The target here is an acyl carrier protein from Clostridia, a member of the small protein family that shuttles growing acyl chains during fatty acid synthesis. The binder is a minibinder of 94 residues, folded as three helices.

Target sequence: MIFEEVRAQIAEVLAVNADEIKMNTRPIEDLNADSLDVVELSVAFERRYGLKLPEDELIDLDTVRDIVNYIERRLAAERAAVLKEMP

Starting design: SRVRRMRRKLLRKARRYRRMVEDEKKEAGGKDKEELERILALLERLEEIVESVPDDDDDDDDDDDDDDFRRLEEILEELFELYREFVELVRARQ

Predicted starting complex, target first:
């Protein structure tokens, strides 16, 4: 589920067919993503998941799998933080 | 070719950013609207410059494209700064 959403965003931002994108795809090395693309992805993921995703952390991720895992970790951390604030 | 791919990417981004700026401008007033109008005008200018770069369709992989690619890289940097300005403006308004 998150993979498919990440794939769709990458395809839109990079203007490539989603079919070209797999878990082992490297957006920078394989799809020629540049720093503007990373900023756009950061904003897109922030909007979709309600997360603040620093661009400098996203640019260090190599594969789509790394991005998916990063988002999953961030969503889990945000859920944990919300539960601590509940009375 | 790398020039054709970059040219297409920059046109797509510039046009998308213009739509985003135009939509935000509809809800803005005062200084925010003036700044969005400035960003929009710059985006329109960059789009014209990208359109001026030759789009060589089928002919091969000439090395003469290095100057065109360098021009497009400069435009990419300008788009990056404009997009950052726009995002910061939108975030400040929330």

The starting design leans on the target with its first and third helices, while its second helix makes none of the main contacts. Helix 1 brings positive charge to an acidic surface. Binder K9 forms salt bridges with target D34 and D37, binder K13 does the same with target D37 and E40 while its chain rests against target L36, and binder R16 pairs with target E40. Binder Y17 lies over target L36 and E40 and hydrogen-bonds to E40, and binder R12 sits against target A15.

Helix 3 is greasier. Binder L76 covers target D34 and L36, binder F80 covers L36 and V39, binder Y83 reaches L36, V39 and E40, and binder V87 meets V43. Near the end of the helix, binder R91 forms a salt bridge with target E46.

Each candidate below changes the parent, meaning the best design so far, and replaces it only if it is predicted to bind better. Every structure and every binding effect described here is computed, not measured, and would need experiments to confirm it.

Candidate 1: D63G

Problem: Binder D63 sits at the start of helix 3, within a long run of aspartates. What happens when this acidic residue becomes glycine, which has no side chain?

Solution: D63G is predicted to leave binding about unchanged, so the starting design remains the parent. Neither D63 nor G63 makes a lasting contact with the target. The mutation removes a negative charge, but probably too far from the interface to matter much.

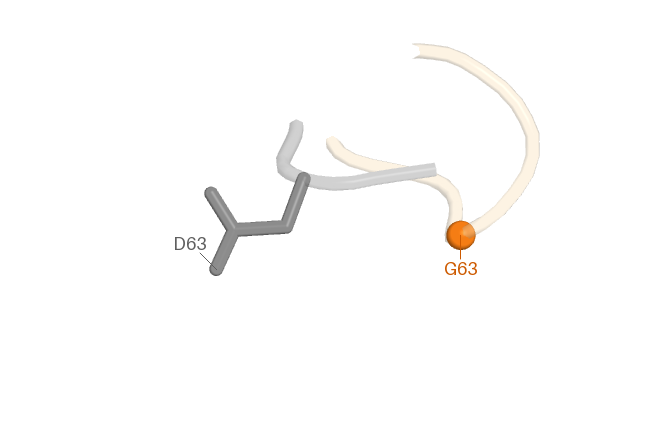
Close-up of D63G, with the old side chain in gray and the new one in orange, the old binder laid onto the new pose, and no target residue close enough to be drawn. Throughout, dashed lines are the polar contacts of just the one model drawn; the text goes by what most predictions agree on, which may be fewer bonds.

Candidate 2: K13M

Problem: Binder K13 is in the middle of helix 1. Can methionine, similar in length but uncharged, take its place?

Solution: K13M is predicted to diminish binding, and the parent stays as it was. In the parent, K13 rests on target L36 and forms salt bridges with target D37 and E40. The model does not place the M13 candidate reliably, so its new contacts cannot be read. The likely cost is the lost positive charge, since methionine cannot pair with either acid.

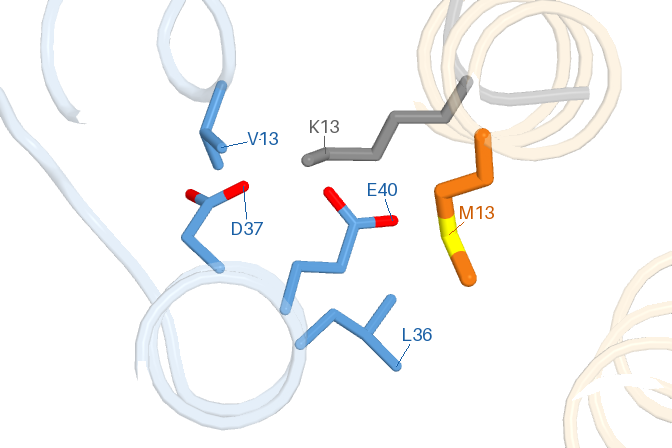
Close-up of K13M, with target residues V13, L36, D37 and E40 drawn.

Candidate 3: D60M

Problem: Binder D60 lies in the acidic loop leading to helix 3. Does replacing it with a large, greasy methionine change anything?

Solution: D60M is computed to be neutral, and the parent is kept. Position 60 has no lasting target contact before or after. Elsewhere, binder Y83 now also reaches target V43, but that extra contact brings no clear predicted gain. The loop seems to be a bystander here.

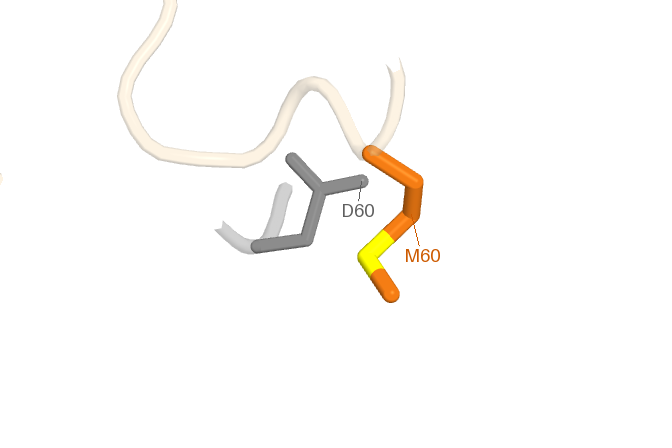
Close-up of D60M, with the old binder laid onto the new pose and no target residue close enough to be drawn.

Candidate 4: L76Q

Problem: Binder L76 is on the target-facing side of helix 3. What if this greasy residue becomes glutamine, which is polar but uncharged?

Solution: L76Q is predicted to make little difference, so the parent does not change. L76 covers target D34 and L36, whereas Q76 keeps only a faint touch on D34. Binder Y83 picks up target V43 at the same time, which may offset some of the loss, though the contacts alone cannot settle that.

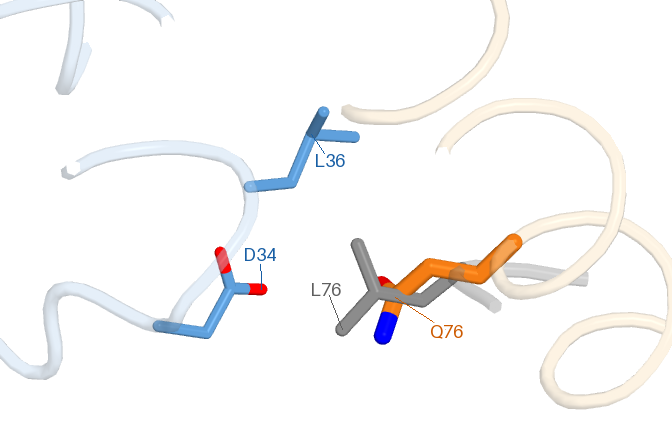
Close-up of L76Q, with target residues D34 and L36 drawn.

Candidate 5: R5Q

Problem: Binder R5 is near the start of helix 1. Is its positive charge needed, or will neutral glutamine do?

Solution: Binding is predicted to hold about level with R5Q, and the parent stands. R5 only grazes target N32, and Q5 loses even that. Further along, binder L76 and Y83 both let go of target L36 while Y83 gains V43. R5 has no acidic partner in the parent, which probably explains why its charge is not missed.

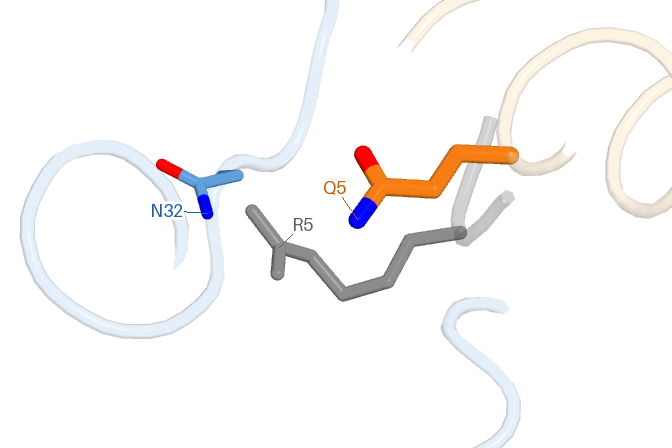
Close-up of R5Q, with target residue N32 drawn.

Candidate 6: K13Q

Problem: Back at binder position 13, glutamine is polar like lysine but carries no charge. Is polarity enough?

Solution: K13Q is computed to be unfavorable, and it is not carried forward. The parent's K13 has its salt bridges to target D37 and E40 and its contact with L36. With Q13 the predicted pose is too uncertain to list replacements. The result fits the idea that this spot wants a full positive charge, not just a polar group.

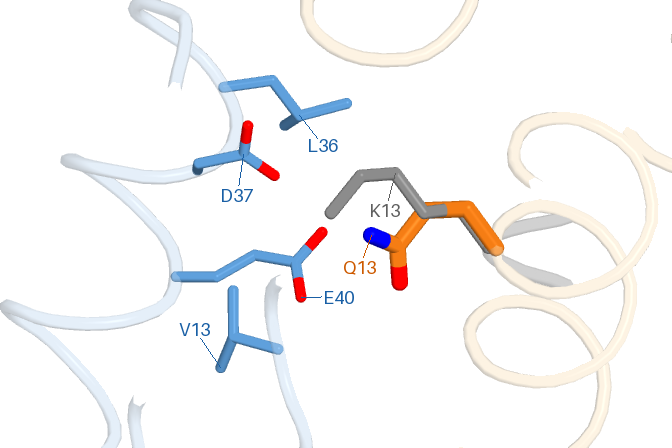
Close-up of K13Q, laid onto the earlier design's pose, with target residues V13, L36, D37 and E40 drawn.

Candidate 7: K13I

Problem: Target L36 is a greasy neighbor of binder position 13. Could isoleucine, a branched hydrophobic residue, serve there instead of lysine?

Solution: K13I is predicted to diminish binding, so the parent remains in place. Lysine's contact with L36 comes together with salt bridges to target D37 and E40, and isoleucine can offer no charge to those acids. Again the model is unsure of the pose, so what I13 does at the surface stays open.

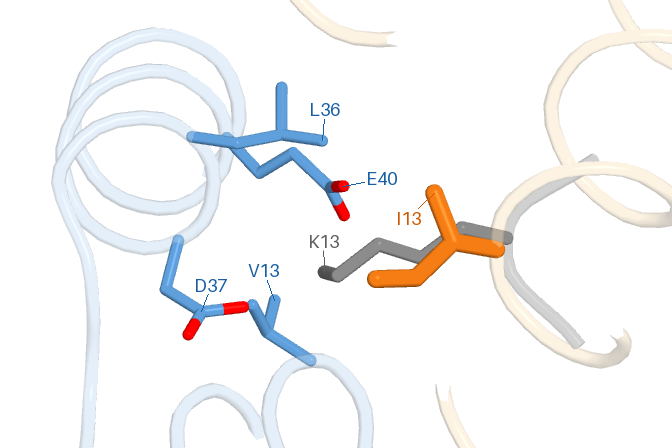
Close-up of K13I, laid onto the earlier design's pose, with target residues V13, L36, D37 and E40 drawn.

Candidate 8: L79Y

Problem: Binder L79 is on helix 3, beside the residues that meet the target. Does a larger, aromatic tyrosine find more to hold?

Solution: L79Y is computed to be about neutral, and the parent is unchanged. L79 makes only a glancing contact with target L36, and Y79 makes no lasting contact at all. There was little to lose here, and the added size appears to find no new partner.

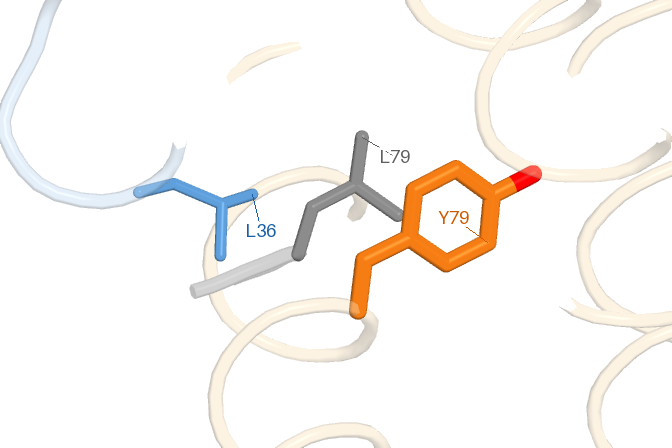
Close-up of L79Y, with target residue L36 drawn.

Candidate 9: F80L

Problem: Binder F80 sits in the middle of the helix 3 contact surface. What follows when this bulky aromatic ring is swapped for the smaller leucine?

Solution: F80L is predicted to boost binding and becomes the new parent. L80 still covers the same two target residues, L36 and V39. Around it, binder K13 now also lies against target E40, and binder Y83 trades L36 for V43. One plausible reading is that the smaller side chain lets its neighbors settle better.

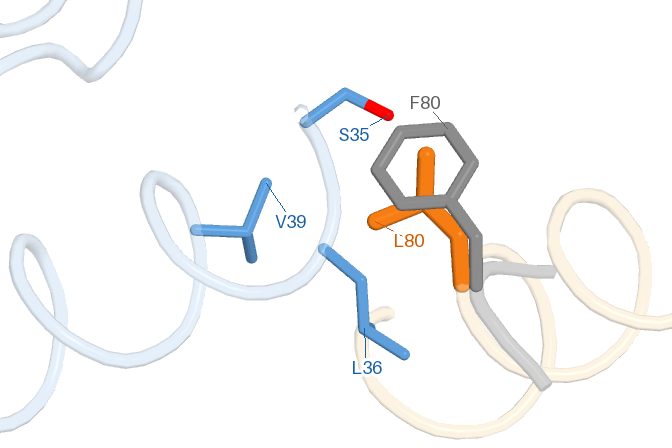
Close-up of F80L, with target residues S35, L36 and V39 drawn.

Candidate 10: M20E

Problem: With L80 in the parent, the next mutation is on helix 1, where binder M20 becomes glutamate. Does a new negative charge here disturb the complex?

Solution: M20E is predicted to have no clear effect, so the L80 design stays the parent. Neither M20 nor E20 holds a lasting contact with the target. Being outside the contact surface, the position seems to tolerate the change from greasy to acidic.

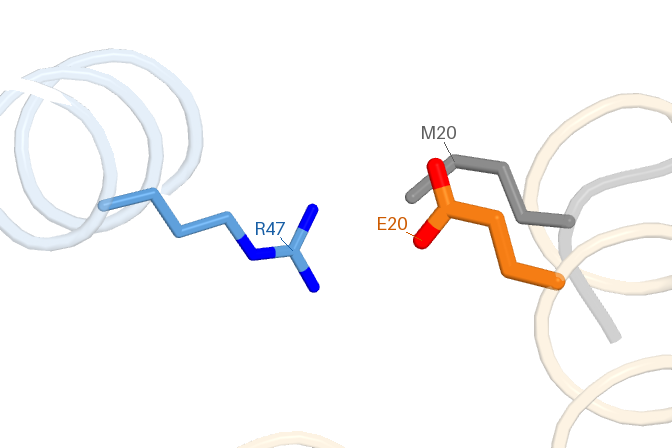
Close-up of M20E, with target residue R47 drawn.

Candidate 11: L76R

Problem: Binder position 76 on helix 3 comes up again, this time with arginine, which is long and positively charged. How does it compare with leucine?

Solution: L76R is computed to be favorable, and it joins L80 in the new parent. Leucine rests on target L36. Arginine keeps that contact and adds a salt bridge with target D34. The new charge pairing probably accounts for the gain. Glutamine at this position, tried in the earlier F80 parent, has no charge and brought no clear change.

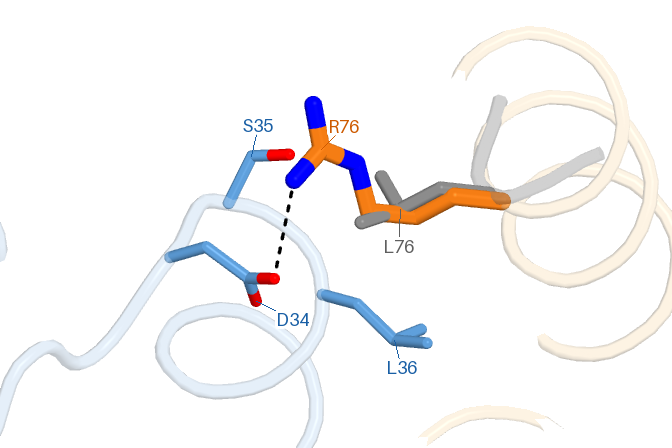
Close-up of L76R, with target residues D34, S35 and L36 drawn.

Candidate 12: L80T

Problem: The parent now carries R76 and L80. What if binder position 80 shrinks once more, from leucine to the smaller and more polar threonine?

Solution: L80T is predicted to boost binding, making the design with R76 and T80 the parent. T80 itself does less than L80, keeping target L36 but giving up V39. Its neighbors do more: binder R76 now lies against target D34 as well as pairing with it, binder L79 covers L36, and binder R84 covers V39. The smaller side chain may make room for them.

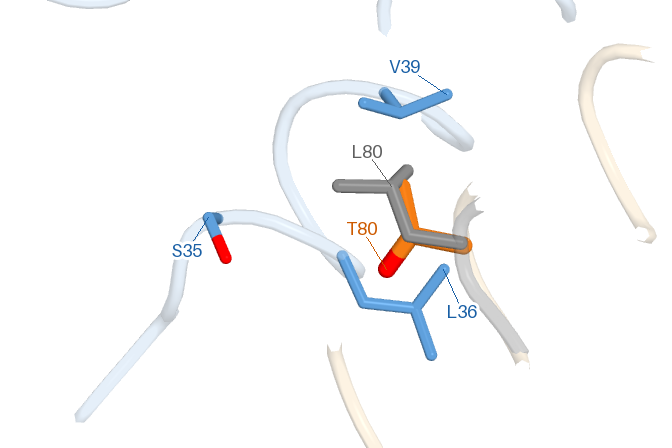
Close-up of L80T, with target residues S35, L36 and V39 drawn.

Candidate 13: R7S

Problem: Binder R7 is one of many arginines along helix 1. Does it matter if this one becomes a small, neutral serine?

Solution: R7S is computed to be neutral, and the parent is retained. Neither residue has a lasting target contact. Positive charge suits this acidic target in general, but R7 has no partner there, so losing it probably costs little.

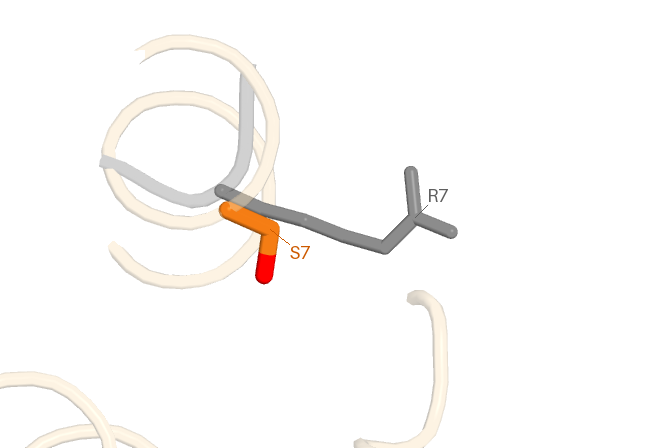
Close-up of R7S, with no target residue close enough to be drawn.

Candidate 14: D32N

Problem: Binder D32 is at the start of helix 2. Does removing its negative charge, with asparagine of nearly the same size, help against an acidic target?

Solution: Predicted binding stays about the same with D32N, and the parent carries on. The position makes no lasting contact in either form. Any relief from repulsion is presumably too weak to show from here.

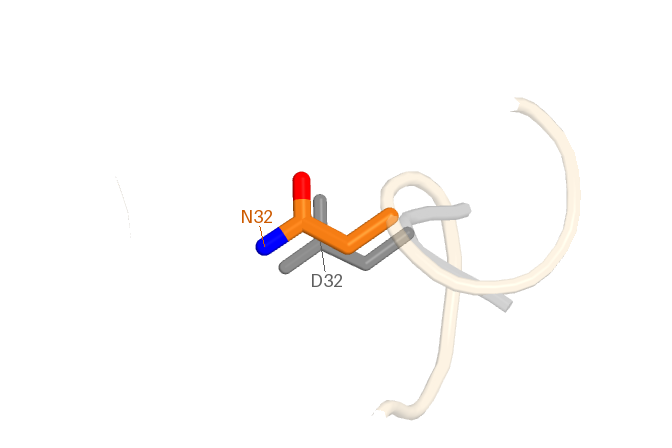
Close-up of D32N, with no target residue close enough to be drawn.

Candidate 15: V50I

Problem: Binder V50 is towards the end of helix 2. Does the slightly larger isoleucine make a difference?

Solution: V50I is predicted to be neutral, so the parent is kept. Neither side chain has a lasting contact with the target, and the swap is mild, one greasy branched residue for another.

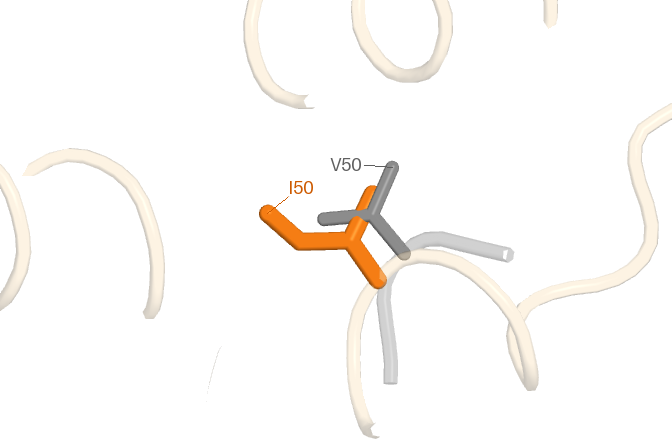
Close-up of V50I, with no target residue close enough to be drawn.

Candidate 16: E27L

Problem: Binder E27 lies near the far end of helix 1. What does trading its negative charge for a greasy leucine do?

Solution: E27L is computed to change little, and it is not carried forward. Residue 27 is without a lasting target contact before and after. Leucine can only add greasy contact where there is a surface to meet, and none appears here.

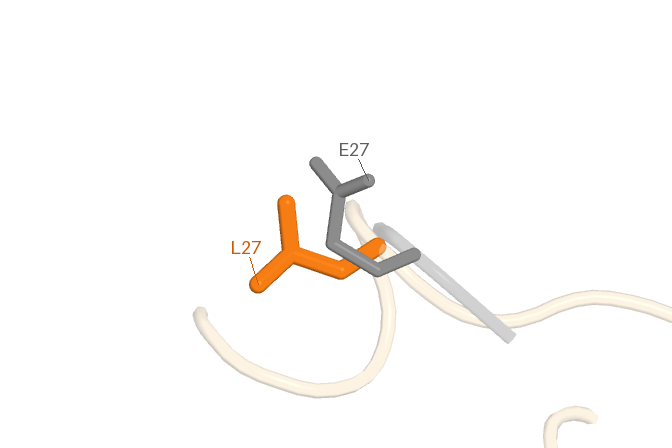
Close-up of E27L, with no target residue close enough to be drawn.

Candidate 17: E48G

Problem: Binder E48 is in helix 2, and glycine tends to loosen helices. Does the complex feel the mutation?

Solution: E48G is predicted to leave binding roughly where it was, and the parent does not change. The position has no lasting target contact with either residue. Whether the helix itself becomes less stable is a separate question that these contacts do not answer.

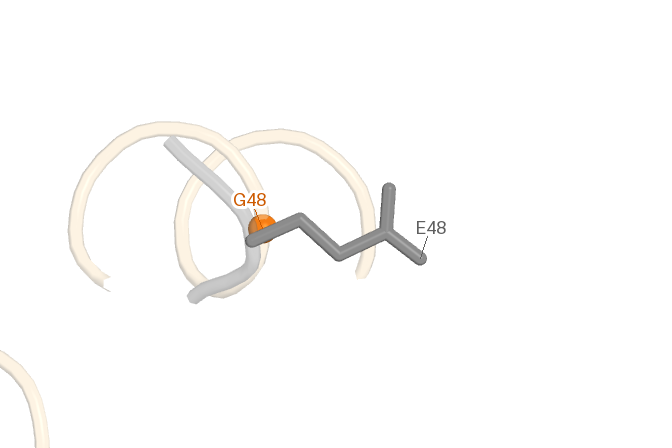
Close-up of E48G, with no target residue close enough to be drawn.

Candidate 18: K13T

Problem: Binder position 13 returns, now in the parent with R76 and T80. Can threonine, short and uncharged, stand in for lysine?

Solution: K13T is computed to be strongly unfavorable, a large predicted loss, and the parent stays. Here K13 forms salt bridges with target D37 and E40, lies against L36 and E40, and hydrogen-bonds to the backbone of target V13. T13 keeps only a weak touch on L36 and E40. Binder R12 also loses target A15, and binder L79 loses L36. Threonine lacks both the charge and the length of lysine, which likely explains much of the damage.

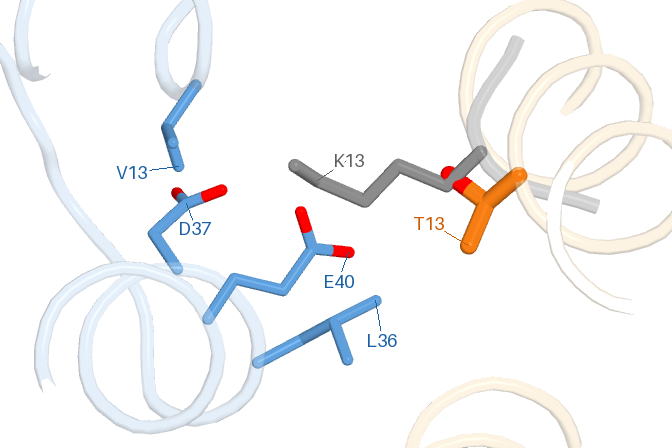
Close-up of K13T, with target residues V13, L36, D37 and E40 drawn.

Candidate 19: S1G

Problem: Binder S1 is the very first residue, in a loop ahead of helix 1. Does trimming it to glycine matter?

Solution: S1G is predicted to have no real effect, and the parent is unchanged. Neither S1 nor G1 has a lasting contact with the target, and the swap removes only a small polar group.

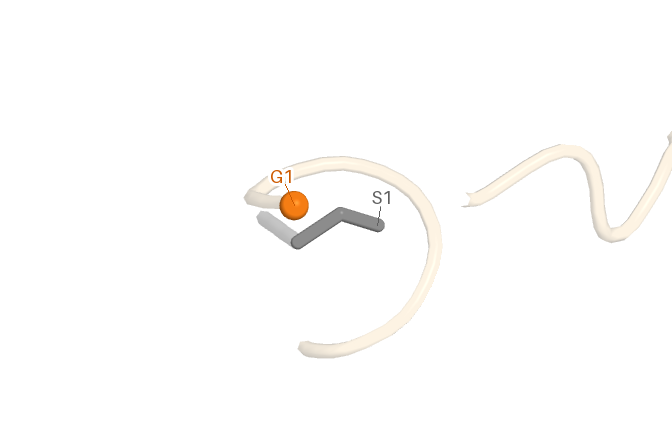
Close-up of S1G, with no target residue close enough to be drawn.

The best design

The best design overall is the parent that came out of L80T. It differs from the starting design by L76R/F80T, with position 80 passing through leucine on the way, and its predicted binding is far better than the start's.

Final design: SRVRRMRRKLLRKARRYRRMVEDEKKEAGGKDKEELERILALLERLEEIVESVPDDDDDDDDDDDDDDFRRLEEIREELTELYREFVELVRARQ

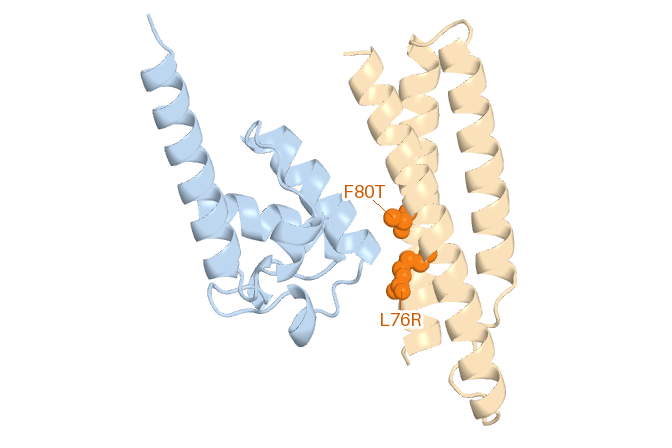
The whole final complex, with the target in pale blue, the binder in pale orange, and the side chains that differ from the start as orange spheres.

What this target wants from a binder

The predictions favor a binder that brings positive charge to the acidic face of this target and keeps its greasy contacts modest in size. The clearest case is binder position 13, which faces target L36, D37 and E40. Methionine, glutamine, isoleucine and threonine are all predicted to be worse than lysine there, so a long, positively charged side chain looks important. Arginine was not tried.

Binder position 76, next to target D34 and L36, also favors a long, positive side chain. Arginine is predicted to beat leucine, while glutamine only matches it, although the two were tested in different parents.

At binder position 80, over target L36, smaller appears better: leucine improves on phenylalanine, and threonine on leucine. Bulk is best avoided there, perhaps because it crowds the neighbors. At position 79, tyrosine gained nothing over leucine, though that was tested before leucine made its fuller contact with L36.

Other positions look useful from their contacts alone, since none was mutated. In the final model, binder K9 pairs with target D34 and D37, R16 with E40, R84 with E55, and R91 with E46. Binder Y17 hydrogen-bonds to E40, and Y83 and V87 cover the greasy patch around target V39 and V43. Keeping them is the cautious choice.

Away from the interface, single changes in helix 2, the acidic loop and the start of the chain are predicted to do little either way. Effort is better spent where the binder meets the target's acids and the greasy residues between them.